# Mutational notes on a three-helix minibinder against H/ACA ribonucleoprotein complex subunit 2

The target is H/ACA ribonucleoprotein complex subunit 2, from Bilateria.

Target sequence: MTKVKKEKGIKEEAGATETGGTETGVTEKSYQELIANINPIANPLATKKLSKKLYKCVKKASKLKQIRRGVKEVQKFINKGETGIVVLAGDTLPIDVYCHLPVMCEDRSLPYAYIPSKVDLGSSAGSKRPTCVIMIKSHEDYKEAYDECFDEVSSLPKPL

Starting minibinder, the first parent sequence: GLEEAKNMLRELKEELEELKREPSARRAERLMRRYLRLKERVDELSREDPEGIKDFRREFRIFGRKMRYWIEEVLRRERNQ

Predicted complex (target, then binder):
């Protein structure tokens, strides 16, 4: 005879280090589900906290038209020597479409990181379409947020 | 030197296509070992003539990312069955 005992627990919500609403935020449960589905070469992967910072920075930059969107445009501006933060979506397939971008970034010492969702990346830029890569440019209006993201992404462990 | 490394990469590219067609942990392990051996040669060549190997090294690194994706997918399939 087995007795199933349901225990009512008070679920302790792990708060983000930042207070505030759910702007471009990602809950812990949503993040864990997303990273389960990313491709295995999505390294370095931004943490939940860093992903939120990146999405906010993309949103601000997008409003000022300070982003490059899509593989062709990002590649073009990297080749021209532009600087910025390159944000890739780790659930984008086939990987052949963009797997060269990390090598290009590494050759130019550009900070880059993956976030878990092309849908979320697109949404942060105001698009209903999924977006596989965005390059964020620096701008005075969001310089503090940009510099923080730049430093954090630059500090991520590099893949081999 | 460089021509030998180019031949090794060509062989690895063929082996990757075989892995895609007939996935197995054995093929994945062999491909990884051969890749790592070539990486040692690329690192040596890069120290001797970094400018002369630059384009090949870029191609090699892009291949490495594609190879790693497929190896990880094969190993994932073996675990999940």
């Amino acid at each position: 005879m087995t007795k199933v005992k349901k225990e009512k627990g008070i679920k302790e919500e792990a708060g983000a280090t930042e207070t505030g609403g759910t702007e471009t935020g990602v809950t812990e449960k949503s993040y864990q589900e997303l990273i389960a589905n990313i491709n295995p070469i999505a390294n370095p992967l931004a943490t939940k906290k860093l992903s939120k910072k990146l999405y906010k920075c993309v949103k601000k930059a997008s409003k000022l038209k300070q982003i490059r969107r899509g593989v062709k445009e990002v590649q073009k501006f990297i080749n021209k020597g532009e600087t910025g933060i390159v944000v890739l979506a780790g659930d984008t397939l086939p990987i052949d479409v963009y797997c060269h971008l990390p090598v290009m970034c590494e050759d130019r010492s550009l900070p880059y990181a993956y976030i878990p969702s092309k849908v979320d990346l697109g949404s942060s830029a105001g698009s209903k379409r999924p977006t596989c890569v965005i390059m964020i440019k620096s701008h005075e209006d969001y310089k503090e947020a940009y510099d923080e993201c730049f430093d954090e992404v630059s500090s991520l462990p590099k893949p081999l | 030197g460089l021509e030998e490394a180019k031949n090794m990469l060509r062989e690895l590219k063929e082996e990757l296509e075989e892995l895609k067609r007939e996935p197995s942990a054995r093929r994945a392990e062999r491909l990884m070992r051969r890749y790592l051996r070539l990486k040692e040669r690329v690192d040596e060549l890069s120290r001797e003539d970094p400018e002369g190997i630059k384009d090949f090294r870029r191609e090699f690194r892009i291949f490495g990312r594609k190879m790693r994706y497929w190896i990880e997918e094969v190993l994932r399939r073996e675990r999940n069955q």

Every structure and every outcome below is computed, not measured: none of these binders has been made or tested, and all effects on binding are predictions.

## R68V

Replacing Arg68 with Val in the binder's third helix is predicted to be damaging, and the parent sequence stays as it is. In the parent, the long side chain of Arg68 lies against Ile41, in a loop of the target. For the mutant, the model does not settle on a reliable placement of the binder, so no replacement contact can be described. A likely reason is reach: Val is much shorter than Arg and also lacks its charge, so it may not cover Ile41 in the same way.

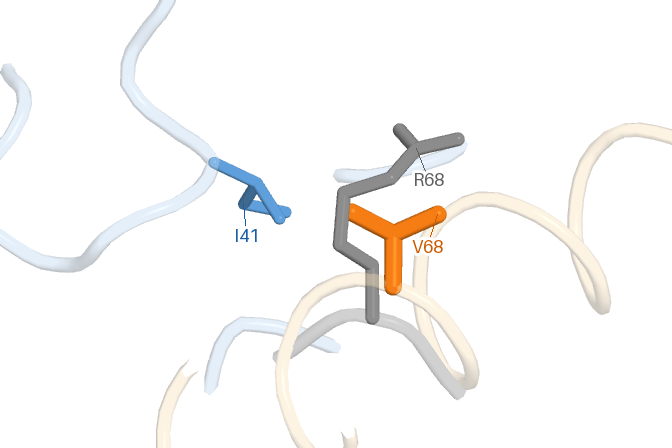
Close-up of R68V with target residue Ile41; the old side chain is gray, the new one orange and the target blue. These views use one predicted model apiece and draw its polar contacts as dashes; the description keeps to bonds found in a majority of the models.

## R76L

Exchanging Arg76 for Leu, near the C-terminal end of the binder's third helix, is predicted to be tolerated, with no real change in rank. The mutation is not carried forward. Arg76 has no lasting contact with the target, and neither does Leu76. The swap removes a positive charge and adds a greasy side chain, yet predicted affinity hardly moves, as might be expected at a position that sits outside the interface.

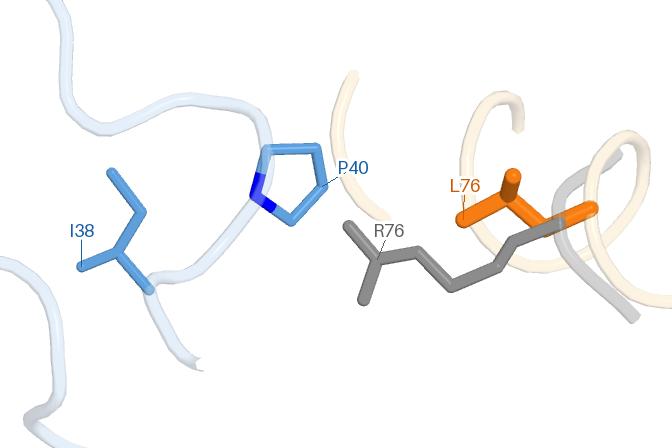
Close-up of R76L with target residues Ile38 and Pro40.

## E73D

Shortening Glu73 to Asp in the third helix lowers the predicted affinity, so Glu73 is kept. The parent's Glu73 only grazes Pro40 in the target loop. The mutant has no dependable modelled pose, which leaves the fate of that contact unknown. Asp keeps the negative charge but is one carbon shorter, so lost reach is a plausible factor. Still, so slight a contact does not fully explain the drop.

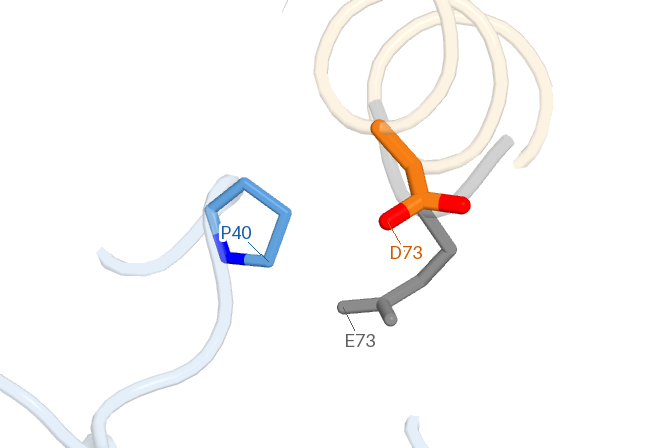
Close-up of E73D with target residue Pro40.

## R61V

Putting Val in place of Arg61 is predicted to be severely harmful, and the mutation is dropped. Arg61, in the middle of the binder's interface helix, does two jobs in the parent: its side chain lies over the target's Val103, and its charge forms salt bridges with the target's Glu106 and Asp107. The mutant yields no trustworthy complex. Val could still offer a hydrophobic surface, but it cannot pair with two acidic residues, and that loss of charge probably accounts for much of the damage.

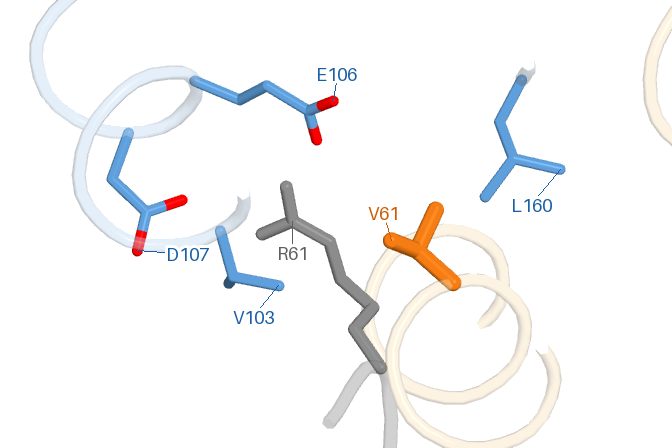
Close-up of R61V with target residues Val103, Glu106, Asp107 and Leu160.

## Y69H

The mutant with His at position 69 ranks far lower than the parent sequence, which therefore keeps Tyr69. This tyrosine, on the third helix, has the broadest contact surface in the starting interface: it nestles among the target's Asn39, Pro40, Ile41, Leu93 and Ile95. With His, the predicted pose is no longer dependable. His is also aromatic, but it is smaller and more polar than Tyr, so it is probably a poorer filler for this largely hydrophobic site.

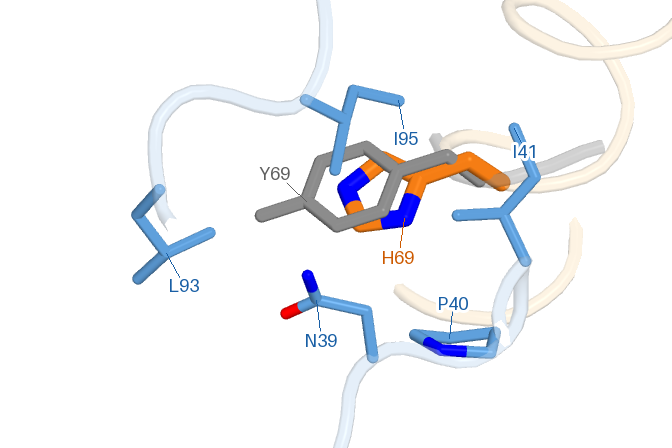
Close-up of Y69H with target residues Asn39, Pro40, Ile41, Leu93 and Ile95.

## R65E + E73M + R76H

This triple mutant, with all three changes in the third helix, is predicted to bind less well than the parent, and none of the mutations is kept. In the parent, Arg65 hydrogen-bonds to the backbone of the target's Ile41 and Cys99 and to Tyr114, and rests against Pro102. Glu65 makes only marginal contact with Ile41, Ile95 and Cys99. The binder's Tyr69 also loses its contacts with Asn39 and Ile41. Met73 gives up the faint touch on Pro40, while position 76 is clear of the target before and after.

The reversed charge at position 65 is the most visible disturbance and may well contribute, but the three mutations are tested together and the blame cannot be divided between them.

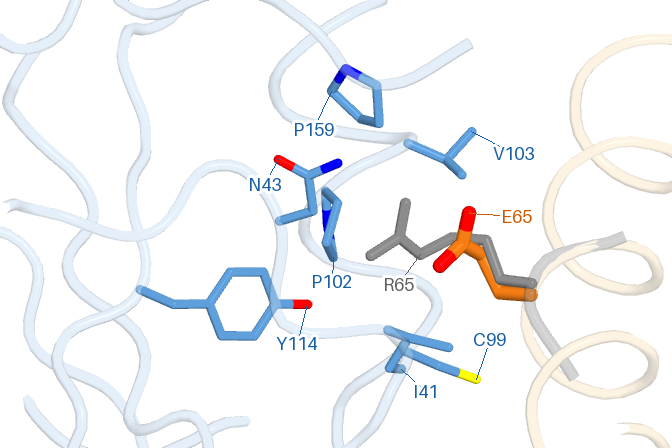
Close-up of R65E, from the triple mutant, with target residues Ile41, Asn43, Cys99, Pro102, Val103, Tyr114 and Pro159.

## I62S

Changing Ile62 to Ser is predicted to be strongly damaging, so the parent sequence is unchanged. Ile62 faces the target's helical segment and sits against His100 and Val103. Once it is Ser, the model gives no convincing arrangement of the two chains. Ser is both smaller and more polar than Ile, and the likely cost is the hydrophobic contact with the target that Ile62 supplies.

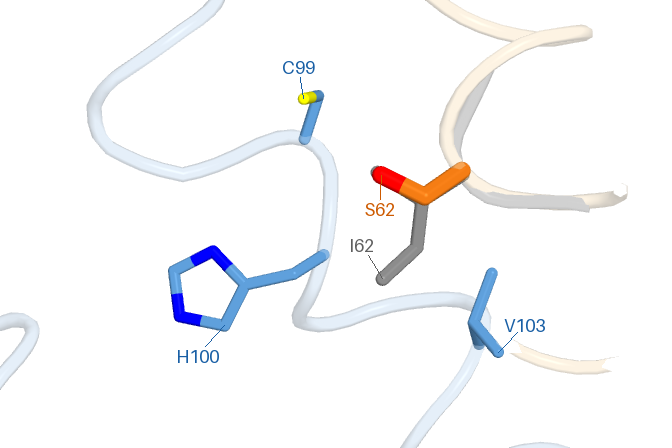
Close-up of I62S, laid onto the parent's pose, with target residues Cys99, His100 and Val103.

## Y69L

Leu at position 69 is predicted to be highly detrimental, and Tyr69 remains in the parent. The site is the one described for Y69H, formed by the target's Asn39, Pro40, Ile41, Leu93 and Ile95. Here the replacement is fully hydrophobic, yet the modelled complex is again unreliable. Greasiness alone therefore seems insufficient; Leu lacks the aromatic ring and the length of Tyr, and probably fills the site less completely.

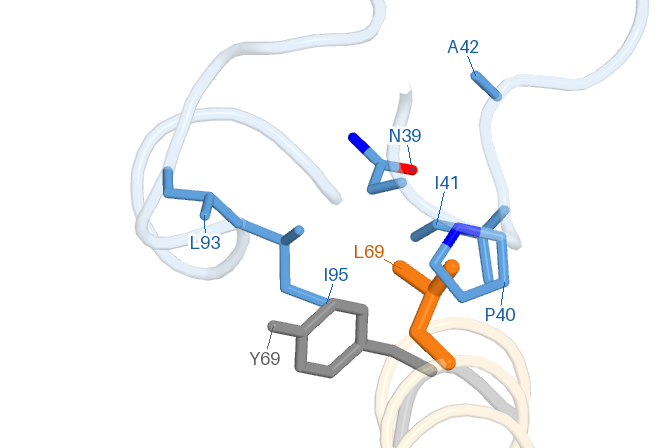
Close-up of Y69L, laid onto the parent's pose, with target residues Asn39, Pro40, Ile41, Ala42, Leu93 and Ile95.

## R58F

Replacing Arg58 with Phe is predicted to be highly advantageous, and Phe58 joins the parent sequence from here on. Arg58, toward the start of the interface stretch of the third helix, forms a salt bridge with the target's Asp107. Phe58 gives up that charge pairing and instead lies against the target's Val103 and Met104. The inference is that a large aromatic side chain suits these two hydrophobic neighbors, and that this contact is worth more here than the single salt bridge it replaces.

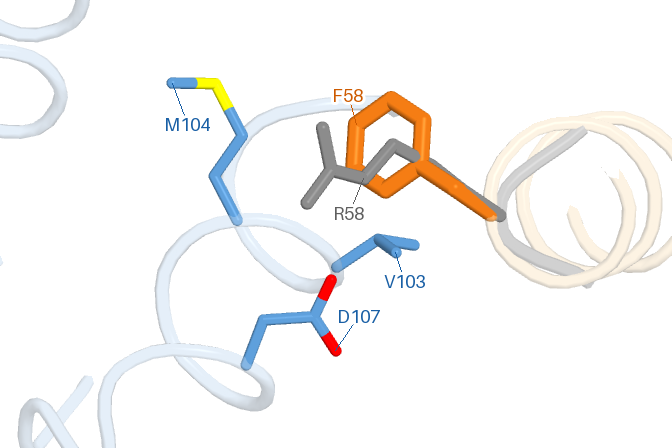
Close-up of R58F with target residues Val103, Met104 and Asp107.

## Y69I

In the parent that now carries Phe58, swapping Tyr69 for Ile makes predicted binding far weaker. The mutation is rejected. As with His and Leu at this position, no credible pose emerges, so the contacts of Ile69 cannot be described. Ile is hydrophobic but compact and without a ring, which probably leaves it unable to match the broad contact of Tyr69 with the target's Asn39, Pro40, Ile41, Leu93 and Ile95.

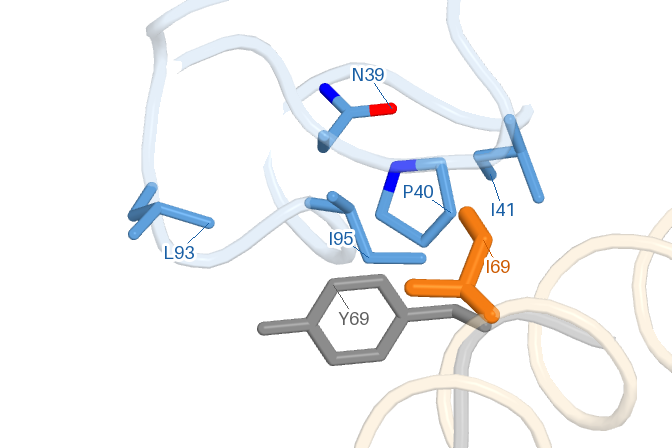
Close-up of Y69I, laid onto the parent's pose, with target residues Asn39, Pro40, Ile41, Leu93 and Ile95.

## R65K

The conservative exchange of Arg65 for Lys is predicted to be harmful, and Arg65 stays. The positive charge is preserved, but the contacts are not: the hydrogen bonds to the backbone of the target's Ile41 and Cys99 and to Tyr114 disappear, as does the contact with Pro102. Lys65 lies against Val103 instead, and the binder's Tyr69 loses its hold on Ile41. Arg can form more hydrogen bonds at once than Lys, which fits the loss; charge by itself does not appear to be enough.

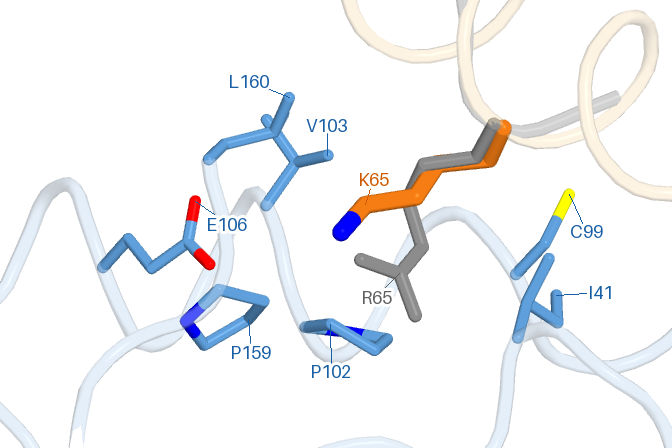
Close-up of R65K with target residues Ile41, Cys99, Pro102, Val103, Glu106, Pro159 and Leu160.

## I62L

Leu in place of Ile62 is predicted to be neutral, leaving the mutant level with the parent sequence, which keeps Ile62. The new side chain still touches the target's His100 but exchanges Val103 for Cys99. Elsewhere, the binder's Lys66 loses contact with Asp96 and its Tyr69 loses contact with Leu93. Leu and Ile are equally hydrophobic in character and similar in size, which may be why these small shifts leave the overall prediction unchanged.

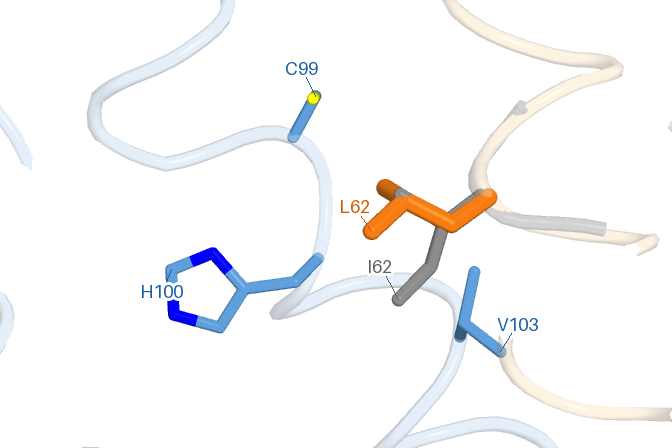
Close-up of I62L with target residues Cys99, His100 and Val103.

## I62V

Trimming Ile62 to Val raises predicted affinity, and Val62 is carried forward alongside Phe58. Val62 rests on the same two target residues as Ile62 did, His100 and Val103. It keeps the hydrophobic character of the site with one carbon fewer. The listed contacts are identical, so they do not explain the gain; a slightly easier fit for the smaller side chain is possible, but unproven.

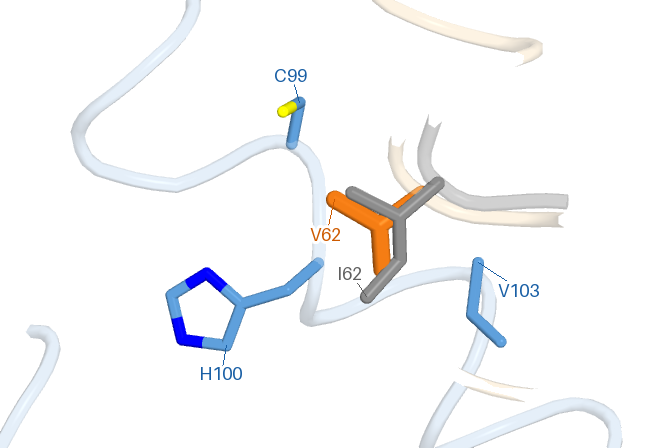
Close-up of I62V with target residues Cys99, His100 and Val103.

## V62T

Turning the new Val62 into Thr is predicted to be unfavorable, so Val62 stays in the parent. Thr62 keeps its contact with the target's His100 but loses Val103. The binder's Arg57 gains a salt bridge with Asp107, which does not rescue the ranking. Thr is close to Val in size but carries a hydroxyl group, so the added polarity is the likely problem beside Val103.

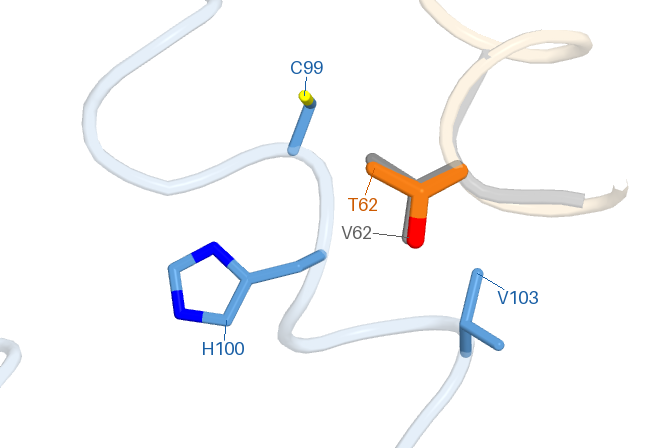
Close-up of V62T with target residues Cys99, His100 and Val103.

## K54R

Exchanging Lys54 for Arg, near the start of the third helix, is predicted to be harmless but brings no benefit, and Lys54 is retained. Neither side chain makes a lasting contact with the target. The positive charge is also the same before and after, so little change would be expected.

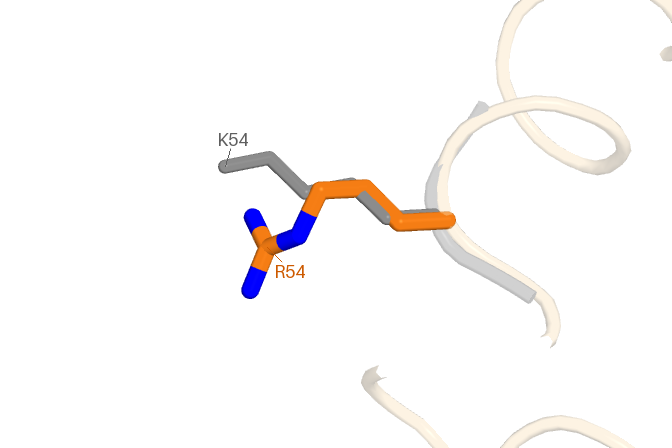
Close-up of K54R, where no target residue is close enough to be drawn.

## R41E + V74T + L75K

This triple mutant ranks higher than the parent sequence, and all three mutations are adopted. Position 41 lies in the binder's second helix, and positions 74 and 75 lie in the third. None of the three touches the target steadily, before or after. The interface contacts therefore offer no explanation for the predicted gain. An effect within the binder itself is conceivable, but nothing here demonstrates it, and the benefit cannot be assigned to any one of the three.

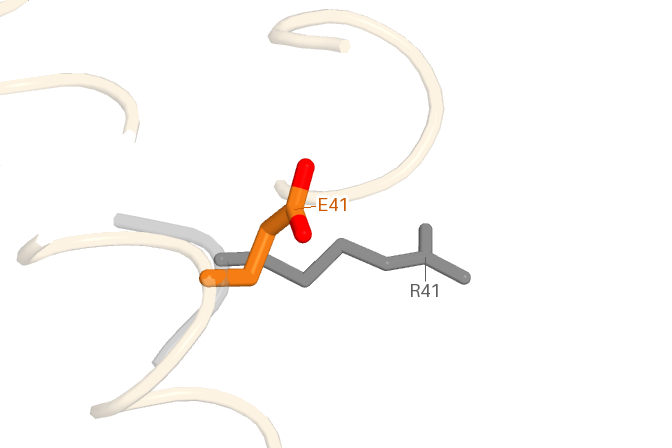
Close-up of R41E, from the triple mutant, where no target residue is close enough to be drawn.

## The best-ranked design

The best design overall combines R58F, I62V, R41E, V74T and L75K, and its predicted binding is far stronger than that of the starting sequence. Its interface is modelled with confidence.

Best-ranked minibinder: GLEEAKNMLRELKEELEELKREPSARRAERLMRRYLRLKEEVDELSREDPEGIKDFRFEFRVFGRKMRYWIEETKRRERNQ

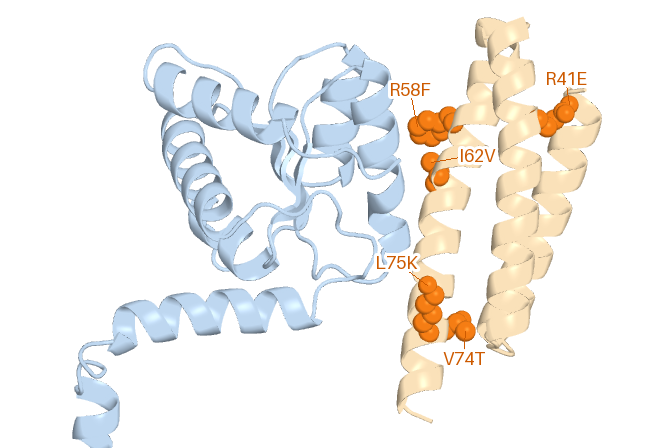
The whole complex, with the target in pale blue, the binder in pale orange and the side chains that differ from the start shown as orange spheres.

## What this target wants from a binder

The predictions favor a single helix that presents hydrophobic side chains and well-placed arginines together. At position 58, a large aromatic is preferred: Phe against the target's Val103 and Met104 outranks Arg paired with Asp107. At position 62, the need is for a hydrophobic side chain of moderate size. Val ranks best, Ile and Leu are workable, and the polar Ser and Thr are both penalized.

Position 69 calls for Tyr, which spans the target's Asn39, Pro40, Ile41, Leu93 and Ile95. His, Leu and Ile all fail badly in prediction, so neither an aromatic ring nor hydrophobicity is sufficient alone.

The arginines are not interchangeable with simpler residues. Arg61 joins contact with Val103 to salt bridges with Glu106 and Asp107, and Val there is strongly disfavored. Arg65 hydrogen-bonds to the target; Lys ranks lower, and Glu appears only in a losing combination. Arg68 is preferred over Val beside Ile41.

Lys66, near the target's Asp96 and Cys99, and Glu72, against Pro40, complete the interface but are never varied, so their importance remains open. Glu73 is better left alone than shortened to Asp, though its contact is too faint to say why.

Away from the target, Arg76 accepts Leu and Lys54 accepts Arg without a clear effect. The joint gain from changes at 41, 74 and 75 shows that non-contact positions can still matter in prediction, for reasons the interface does not reveal. The main things to avoid are polar substitutions at 62, any of the tested replacements for Tyr69, and the loss of Arg at 61 or 65.